Client: The target is a DUF5615 domain-containing protein from Bacteroidota: MKILLDANLSWRLVGLLADHFEDVKHVDRCGLPVPASDQQVWEWAKSNGFAILTCDEDFYHLVLQKGFPPKVVLLKLGNRRTRSIAQVLVSHAEELREFERDPNLGLLEIVS

The starting nanobody is: QVKLEESGGGLVQAGRSLRLSCAASEHLSSLLVLGWFRQAPGKERESVAVIDKREDTISYADSVKGRFTISRDNAKKTLYLQMNSLKPEDTAVYYCAALTSGYLRFLSWGQGTQVTVSS

Here is the predicted structure of the unmutated complex.
Amino acid sequence: MKILLDANLSWRLVGLLADHFEDVKHVDRCGLPVPASDQQVWEWAKSNGFAILTCDEDFYHLVLQKGFPPKVVLLKLGNRRTRSIAQVLVSHAEELREFERDPNLGLLEIVS
Amino acid sequence: QVKLEESGGGLVQAGRSLRLSCAASEHLSSLLVLGWFRQAPGKERESVAVIDKREDTISYADSVKGRFTISRDNAKKTLYLQMNSLKPEDTAVYYCAALTSGYLRFLSWGQGTQVTVSS
Repeated sequence: MKILLDANLSWRLVGLLADHFEDVKHVDRCGLPVPASDQQVWEWAKSNGFAILTCDEDFYHLVLQKGFPPKVVLLKLGNRRTRSIAQVLVSHAEELREFERDPNLGLLEIVS
Repeated sequence: QVKLEESGGGLVQAGRSLRLSCAASEHLSSLLVLGWFRQAPGKERESVAVIDKREDTISYADSVKGRFTISRDNAKKTLYLQMNSLKPEDTAVYYCAALTSGYLRFLSWGQGTQVTVSS
């Protein structure tokens, strides 16, 4: 699974997730404008075969509007430290891989 | 994950009615959001009718208000879209979608059913 981290998530997640996923990138470090619009992030993820990992509910609405790909993982975890976010994602790594493989799923919300 | 299967699409003359069905693999009571969406050629997908249990709302796109009705049969695990007074502008692929409940919530899409409205 290739993961693109939205701007609202710490770029430190790249290092914490790197050994658990095929590729992990951050929107501020992938060649997009800084800041990138949600549309620019969407199109980049689609073109490069990345899932978007975000806390921004605007991407929920984009999935409804445009379908998938790209797939979206929406975090609803409240205020959490970057290491705690990484632990949640790693603990669900198999569910994330199953989500990626399922042709009928476009969004996963992870709620705490 | 919930699996969704749309049916009931076809070719229909303007002014007539059509009823779409969406069979779900789970009880509808366990789903937080249930909806119908459509995508016309060359256009973005749009919401048509949505039941949102988190907001306790049923909403319709302005273009379909008064003509379309979303409903459900919990015993049959089926979501419906009754489409009356159809117009050529309603021509699209219609998709059923549902958001599951819990701490891992999946937004599932069906494969879609084609509706073509001839003038």

Consultant: All structures and outcomes here are computed predictions, not laboratory measurements.

Client: Numbering each chain sequentially, the first candidate mutates binder Leu104 to Phe in CDR3. The leucine rests against target His92, Glu95, Leu108 and Ile110. What happens?

Consultant: It underperforms the starting design in silico. Phenylalanine reaches the same residues, so its ring probably adds bulk without improving the fit.

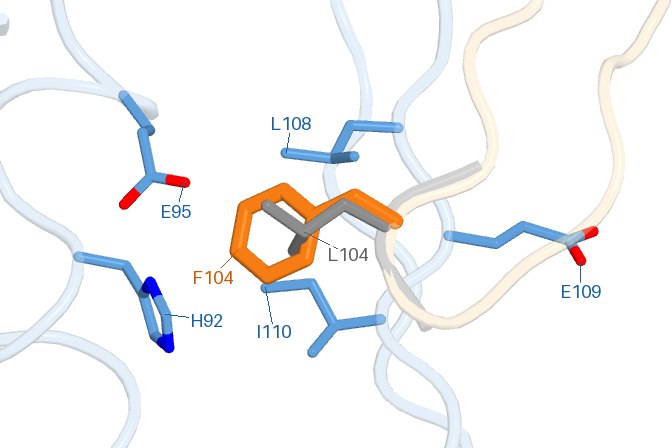
Leu104 to Phe by target His92, Glu95, Leu108 and Ile110, with the old side chain gray, the new orange and target residues blue. These views use one predicted model apiece and draw its polar contacts as dashes; the text goes by what most predictions agree on, which may be fewer bonds.

Client: What about Ser108 to Thr in CDR3? The serine only grazes target Asn104 and Leu105.

Consultant: This candidate outperforms the start and becomes the best design so far. Threonine settles against target Leu105, probably through its extra methyl group. In the binder's framework, Glu44 gains a salt bridge to target Lys46, and Ser47 a backbone hydrogen bond to target Gln65.

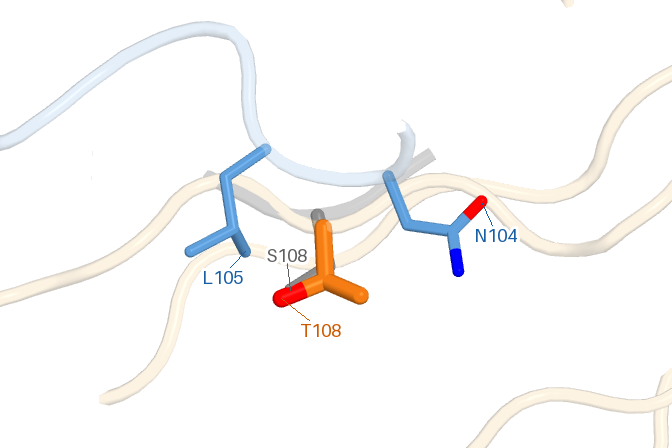
Ser108 to Thr beside target Asn104 and Leu105.

Client: Next come Val33 to Ile in CDR1, with Tyr103 to Glu and Thr108 to Ser in CDR3. The valine skims target Tyr60 and Leu64, the tyrosine's backbone bonds to target Val111, and the threonine meets target Leu105.

Consultant: Together they underperform the best design so far. Isoleucine reaches target Leu64 and glutamate keeps the backbone bond, but serine gives up the packing on target Leu105. No single mutation can be blamed.

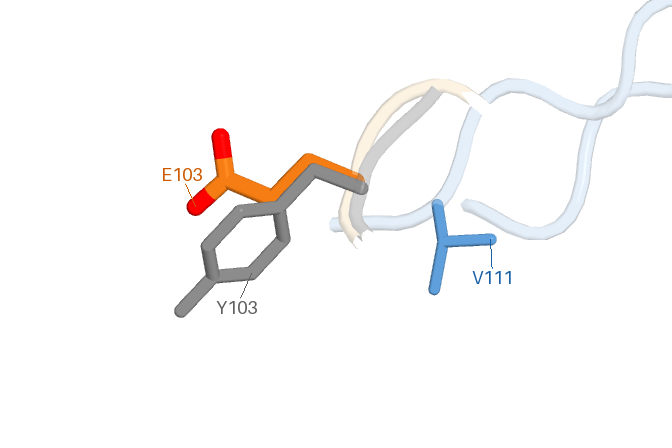
Tyr103 to Glu beside target Val111.

Client: And Gly102 to Ala, Leu104 to Phe and Leu107 to Ala, all in CDR3? The glycine brushes target Val111, binder Leu104 sits by target Leu108 and Ile110, and binder Leu107 pairs its backbone with target Gly106 and Leu107.

Consultant: That candidate underperforms by a wide margin. No reliable binding arrangement is predicted, leaving no new contacts to interpret.

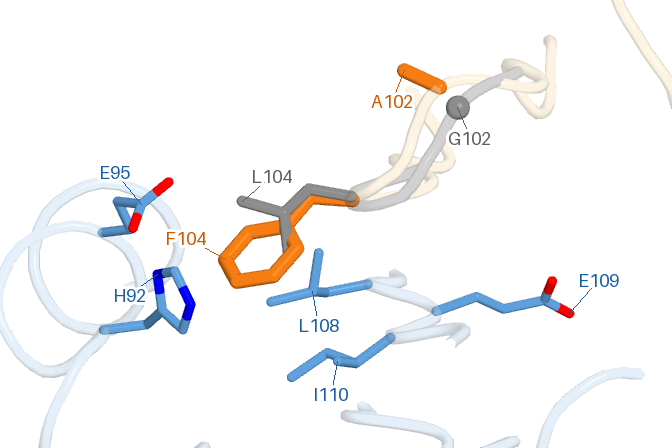
Leu104 to Phe and Gly102 to Ala, with target His92, Leu108 and Ile110.

Client: How does Tyr103 to Glu fare alone, given that tyrosine's backbone bond to target Val111?

Consultant: It heavily underperforms in silico. The bond survives, but packing is lost elsewhere, including binder Arg54 against target Tyr60. A negative charge may suit this region poorly, since the target carries Glu95 and Glu109, though the contacts show no direct repulsion.

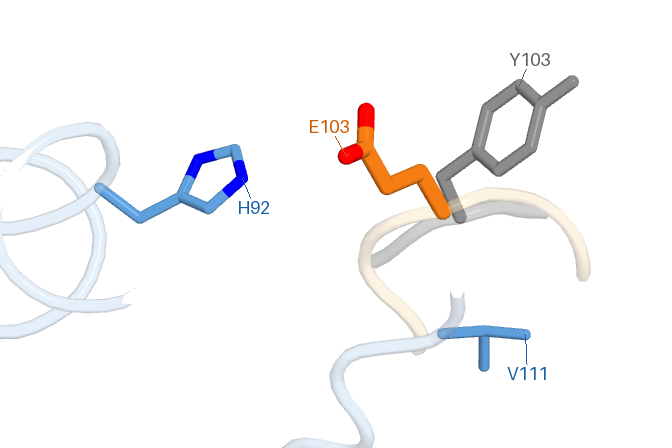
Tyr103 to Glu near target His92 and Val111.

Client: Suppose the binder takes Val33 to Trp, Phe106 to Met and Thr108 to Val. Its Val33 hardly reaches the target, its CDR3 Phe106 lies against target Phe99, Leu105 and Leu108, and its Thr108 against target Leu105.

Consultant: The combination underperforms. Tryptophan hydrogen-bonds to target Tyr60 and meets target Leu64, and valine retains target Leu105, but methionine loses target Phe99. Giving up that aromatic pairing may outweigh the gains, although its effect isn't isolated.

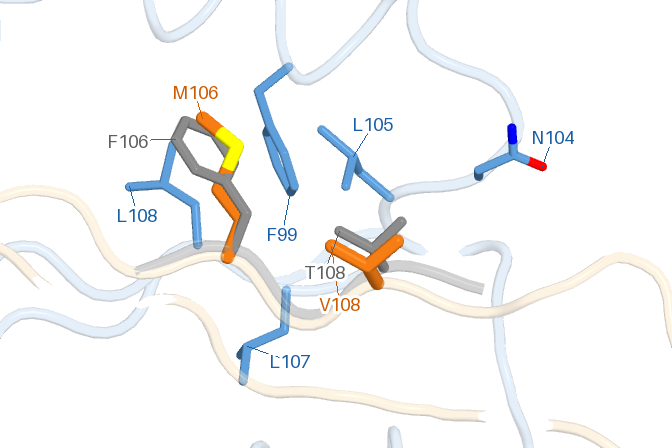
Phe106 to Met and Thr108 to Val, with target Phe99, Leu105 and Leu108.

Client: What of binder Leu107 to Ala by itself? Besides its backbone bonds, the leucine leans on the target's own Leu107.

Consultant: It underperforms severely. Alanine keeps those contacts, yet CDR2 residues Asp52 and Glu55 lose their hydrogen bonds to target Tyr60 and His61, and binder Thr108 leaves target Leu105. Leucine's bulk may help seat the whole nanobody.

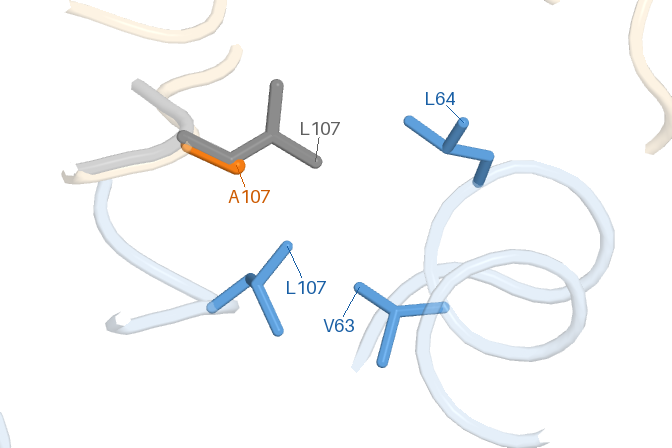
Leu107 to Ala by target Val63, Leu64 and Leu107.

Client: And Leu107 to Val, at that same binder position facing target Gly106 and Leu107?

Consultant: Valine also greatly underperforms, with no dependable model of the complex. Being shorter and branched next to the backbone, it probably cannot fill the space as leucine does.

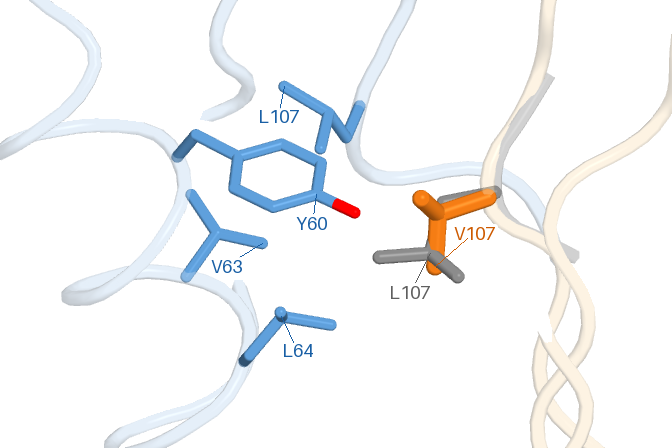
Leu107 to Val by target Tyr60, Val63, Leu64 and Leu107.

Client: Another candidate combines Val33 to Thr, Leu99 to Ala and Leu107 to Phe. Binder Val33 skims target Tyr60, CDR3 Leu99 grazes target Leu107 and Glu109, and binder Leu107 makes the backbone pairing.

Consultant: In silico, it underperforms substantially. Threonine hydrogen-bonds to target Tyr60, while alanine makes no lasting contact. Phenylalanine adds packing against target Tyr60 and Leu64 but loses the bond to target Gly106, so the ring may displace the backbone. The other mutations could contribute too.

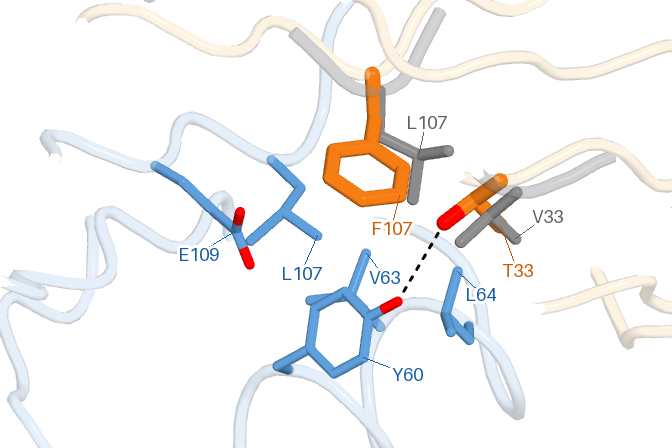
Leu107 to Phe and Val33 to Thr, with target Tyr60, Leu64 and Leu107.

Client: In CDR2, what does Arg54 to Gly do? The arginine packs against and hydrogen-bonds to target Tyr60, and forms a salt bridge with target Glu109 near target Lys76.

Consultant: It underperforms by a long way. Glycine keeps none of these contacts, suggesting that the side chain is worth having despite the like charge nearby.

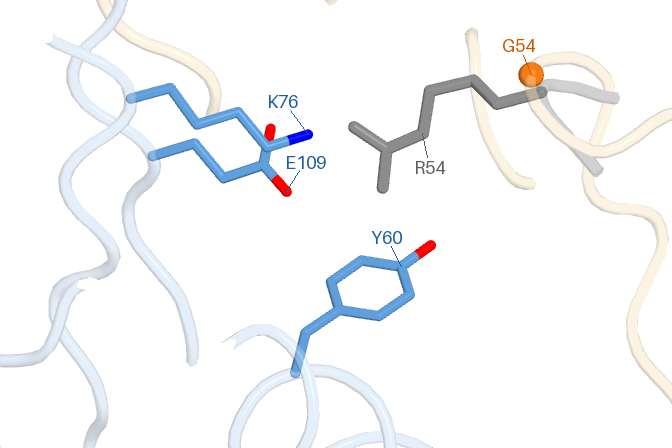
Arg54 to Gly by target Tyr60, Lys76 and Glu109.

Client: Then Asp52 to Phe, Arg54 to Tyr and Leu107 to Ile? Both CDR2 residues hydrogen-bond to target Tyr60, the arginine pairs with target Glu109, and the leucine bonds to target Gly106 and Leu107.

Consultant: This set strongly underperforms, and its placement on the target is uncertain. Replacing charged residues with rings, reshaping the leucine, or both could be responsible.

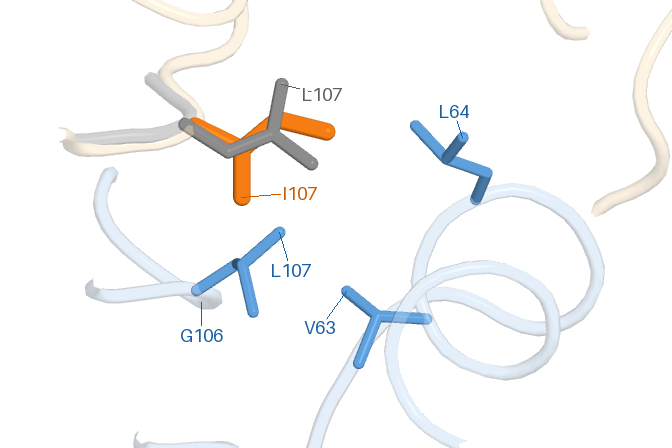
Leu107 to Ile by target Val63, Leu64, Gly106 and Leu107.

Client: How about Glu55 to Asn in CDR2, where glutamate hydrogen-bonds to target His61?

Consultant: The candidate underperforms sharply. Asparagine has no stable contact with the target, and binder Ser47 loses its hold on target Gln65. The shorter, neutral side chain probably cannot sustain the link to the histidine.

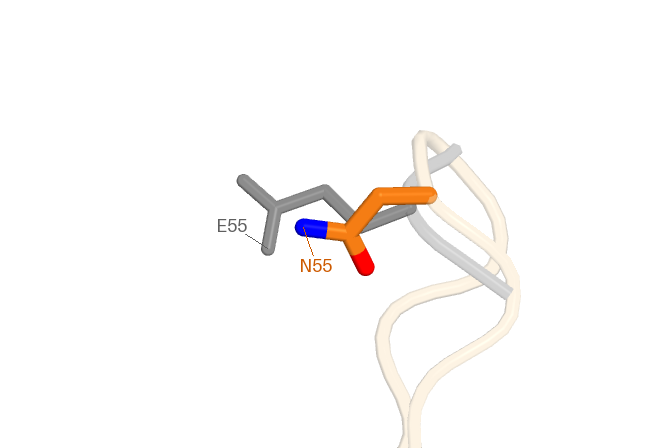
Glu55 to Asn, with the old binder laid onto the new pose and no target residue close enough to draw.

Client: And Arg54 to Lys, replacing the binder arginine that contacts target Tyr60 and Glu109?

Consultant: Lysine outperforms arginine in silico and joins binder Thr108 in the best design so far. It keeps the packing and salt bridge without the hydrogen bond to target Tyr60, while binder Ser47 gains a hydrogen bond to target Gln65. Considering glycine's result too, a long, positive side chain seems to be what matters.

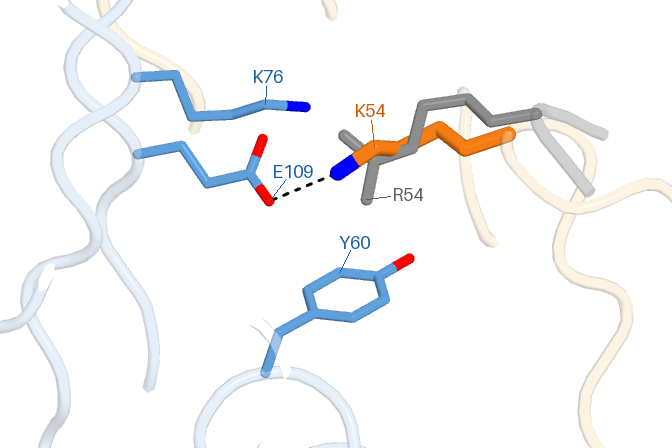
Arg54 to Lys by target Tyr60, Lys76 and Glu109.

Client: On this background, what does Leu104 to Phe give? The binder leucine now touches target His92, Leu108 and Ile110.

Consultant: Once again it underperforms. Its partners are unchanged, so the contacts don't explain why; leucine may simply match the surface better.

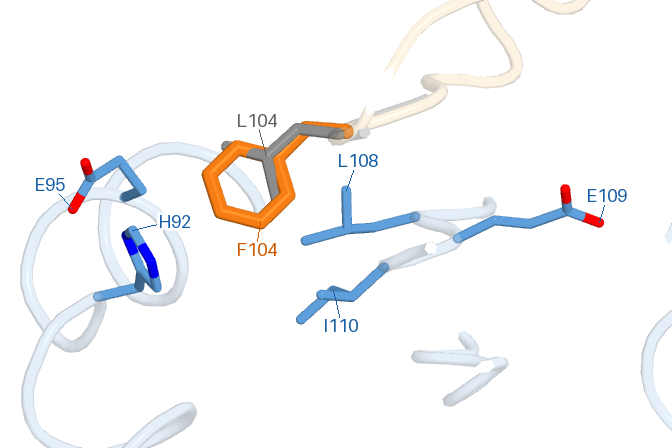
Leu104 to Phe by target His92, Leu108 and Ile110.

Client: What about Asp56 to Gly, Tyr103 to Arg and Phe106 to Tyr? The CDR2 aspartate has no consistent contact, the tyrosine bonds to target Val111, and the phenylalanine covers target Phe99, Leu105 and Leu108.

Consultant: This candidate outperforms the best design so far, and all three mutations carry forward. Glycine still makes no firm contact, arginine keeps the backbone bond, and tyrosine preserves the ring's packing. A more positive binder may suit the target's glutamates, but the contacts don't settle the cause or the credit.

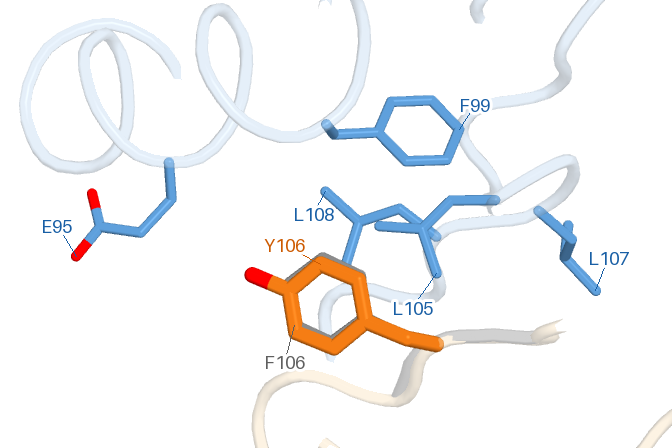
Phe106 to Tyr by target Glu95, Phe99, Leu105 and Leu108.

Client: And Leu34 to Ile, Glu55 to Arg and Thr108 to Ser? The CDR1 leucine has no regular target contact, the glutamate holds target His61 near target Glu57, and the threonine meets target Leu105.

Consultant: They underperform by a large margin. Isoleucine adds no contact, arginine only brushes target Glu57 and His61, and serine loosens against target Leu105. Losing the histidine bond and the methyl packing would fit the earlier single mutations.

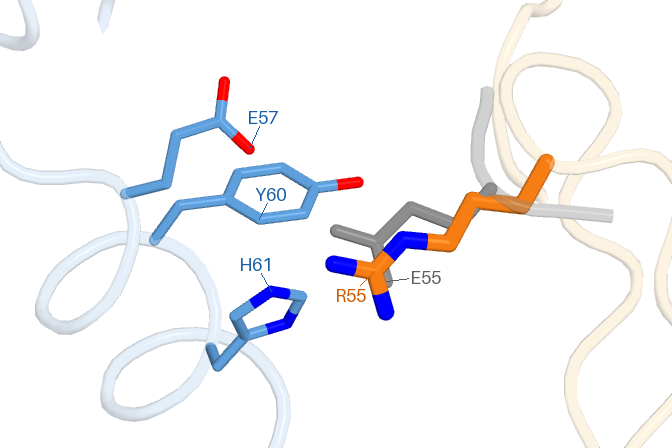
Glu55 to Arg by target Glu57, Tyr60 and His61.

Client: Which design is best overall?

Consultant: The one carrying Arg54 to Lys, Asp56 to Gly, Tyr103 to Arg, Phe106 to Tyr and Ser108 to Thr. It far outperforms the start in silico, with a confidently predicted interface: QVKLEESGGGLVQAGRSLRLSCAASEHLSSLLVLGWFRQAPGKERESVAVIDKKEGTISYADSVKGRFTISRDNAKKTLYLQMNSLKPEDTAVYYCAALTSGRLRYLTWGQGTQVTVSS

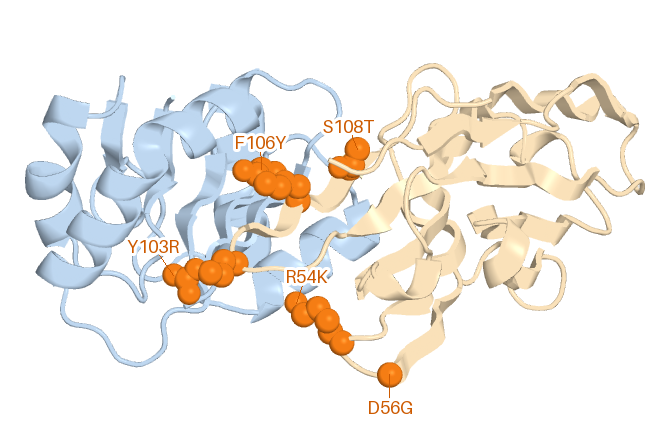
The final complex, with the target pale blue, the binder pale orange and side chains that differ from the start as orange spheres.

Client: So what does this target want from a binder?

Consultant: The predictions favor a CDR3 that pairs its backbone with target Gly106, Leu107, Glu109 and Val111. Along it, they prefer leucine at binder positions 104 and 107, threonine at 108 against target Leu105, and probably an aromatic ring at 106 against target Phe99. In CDR2, they favor lysine at 54 for target Tyr60 and Glu109, and glutamate at 55 for target His61. They disfavor glutamate at binder position 103, phenylalanine at 104, a smaller residue at 107, and mutations that give up those CDR2 contacts.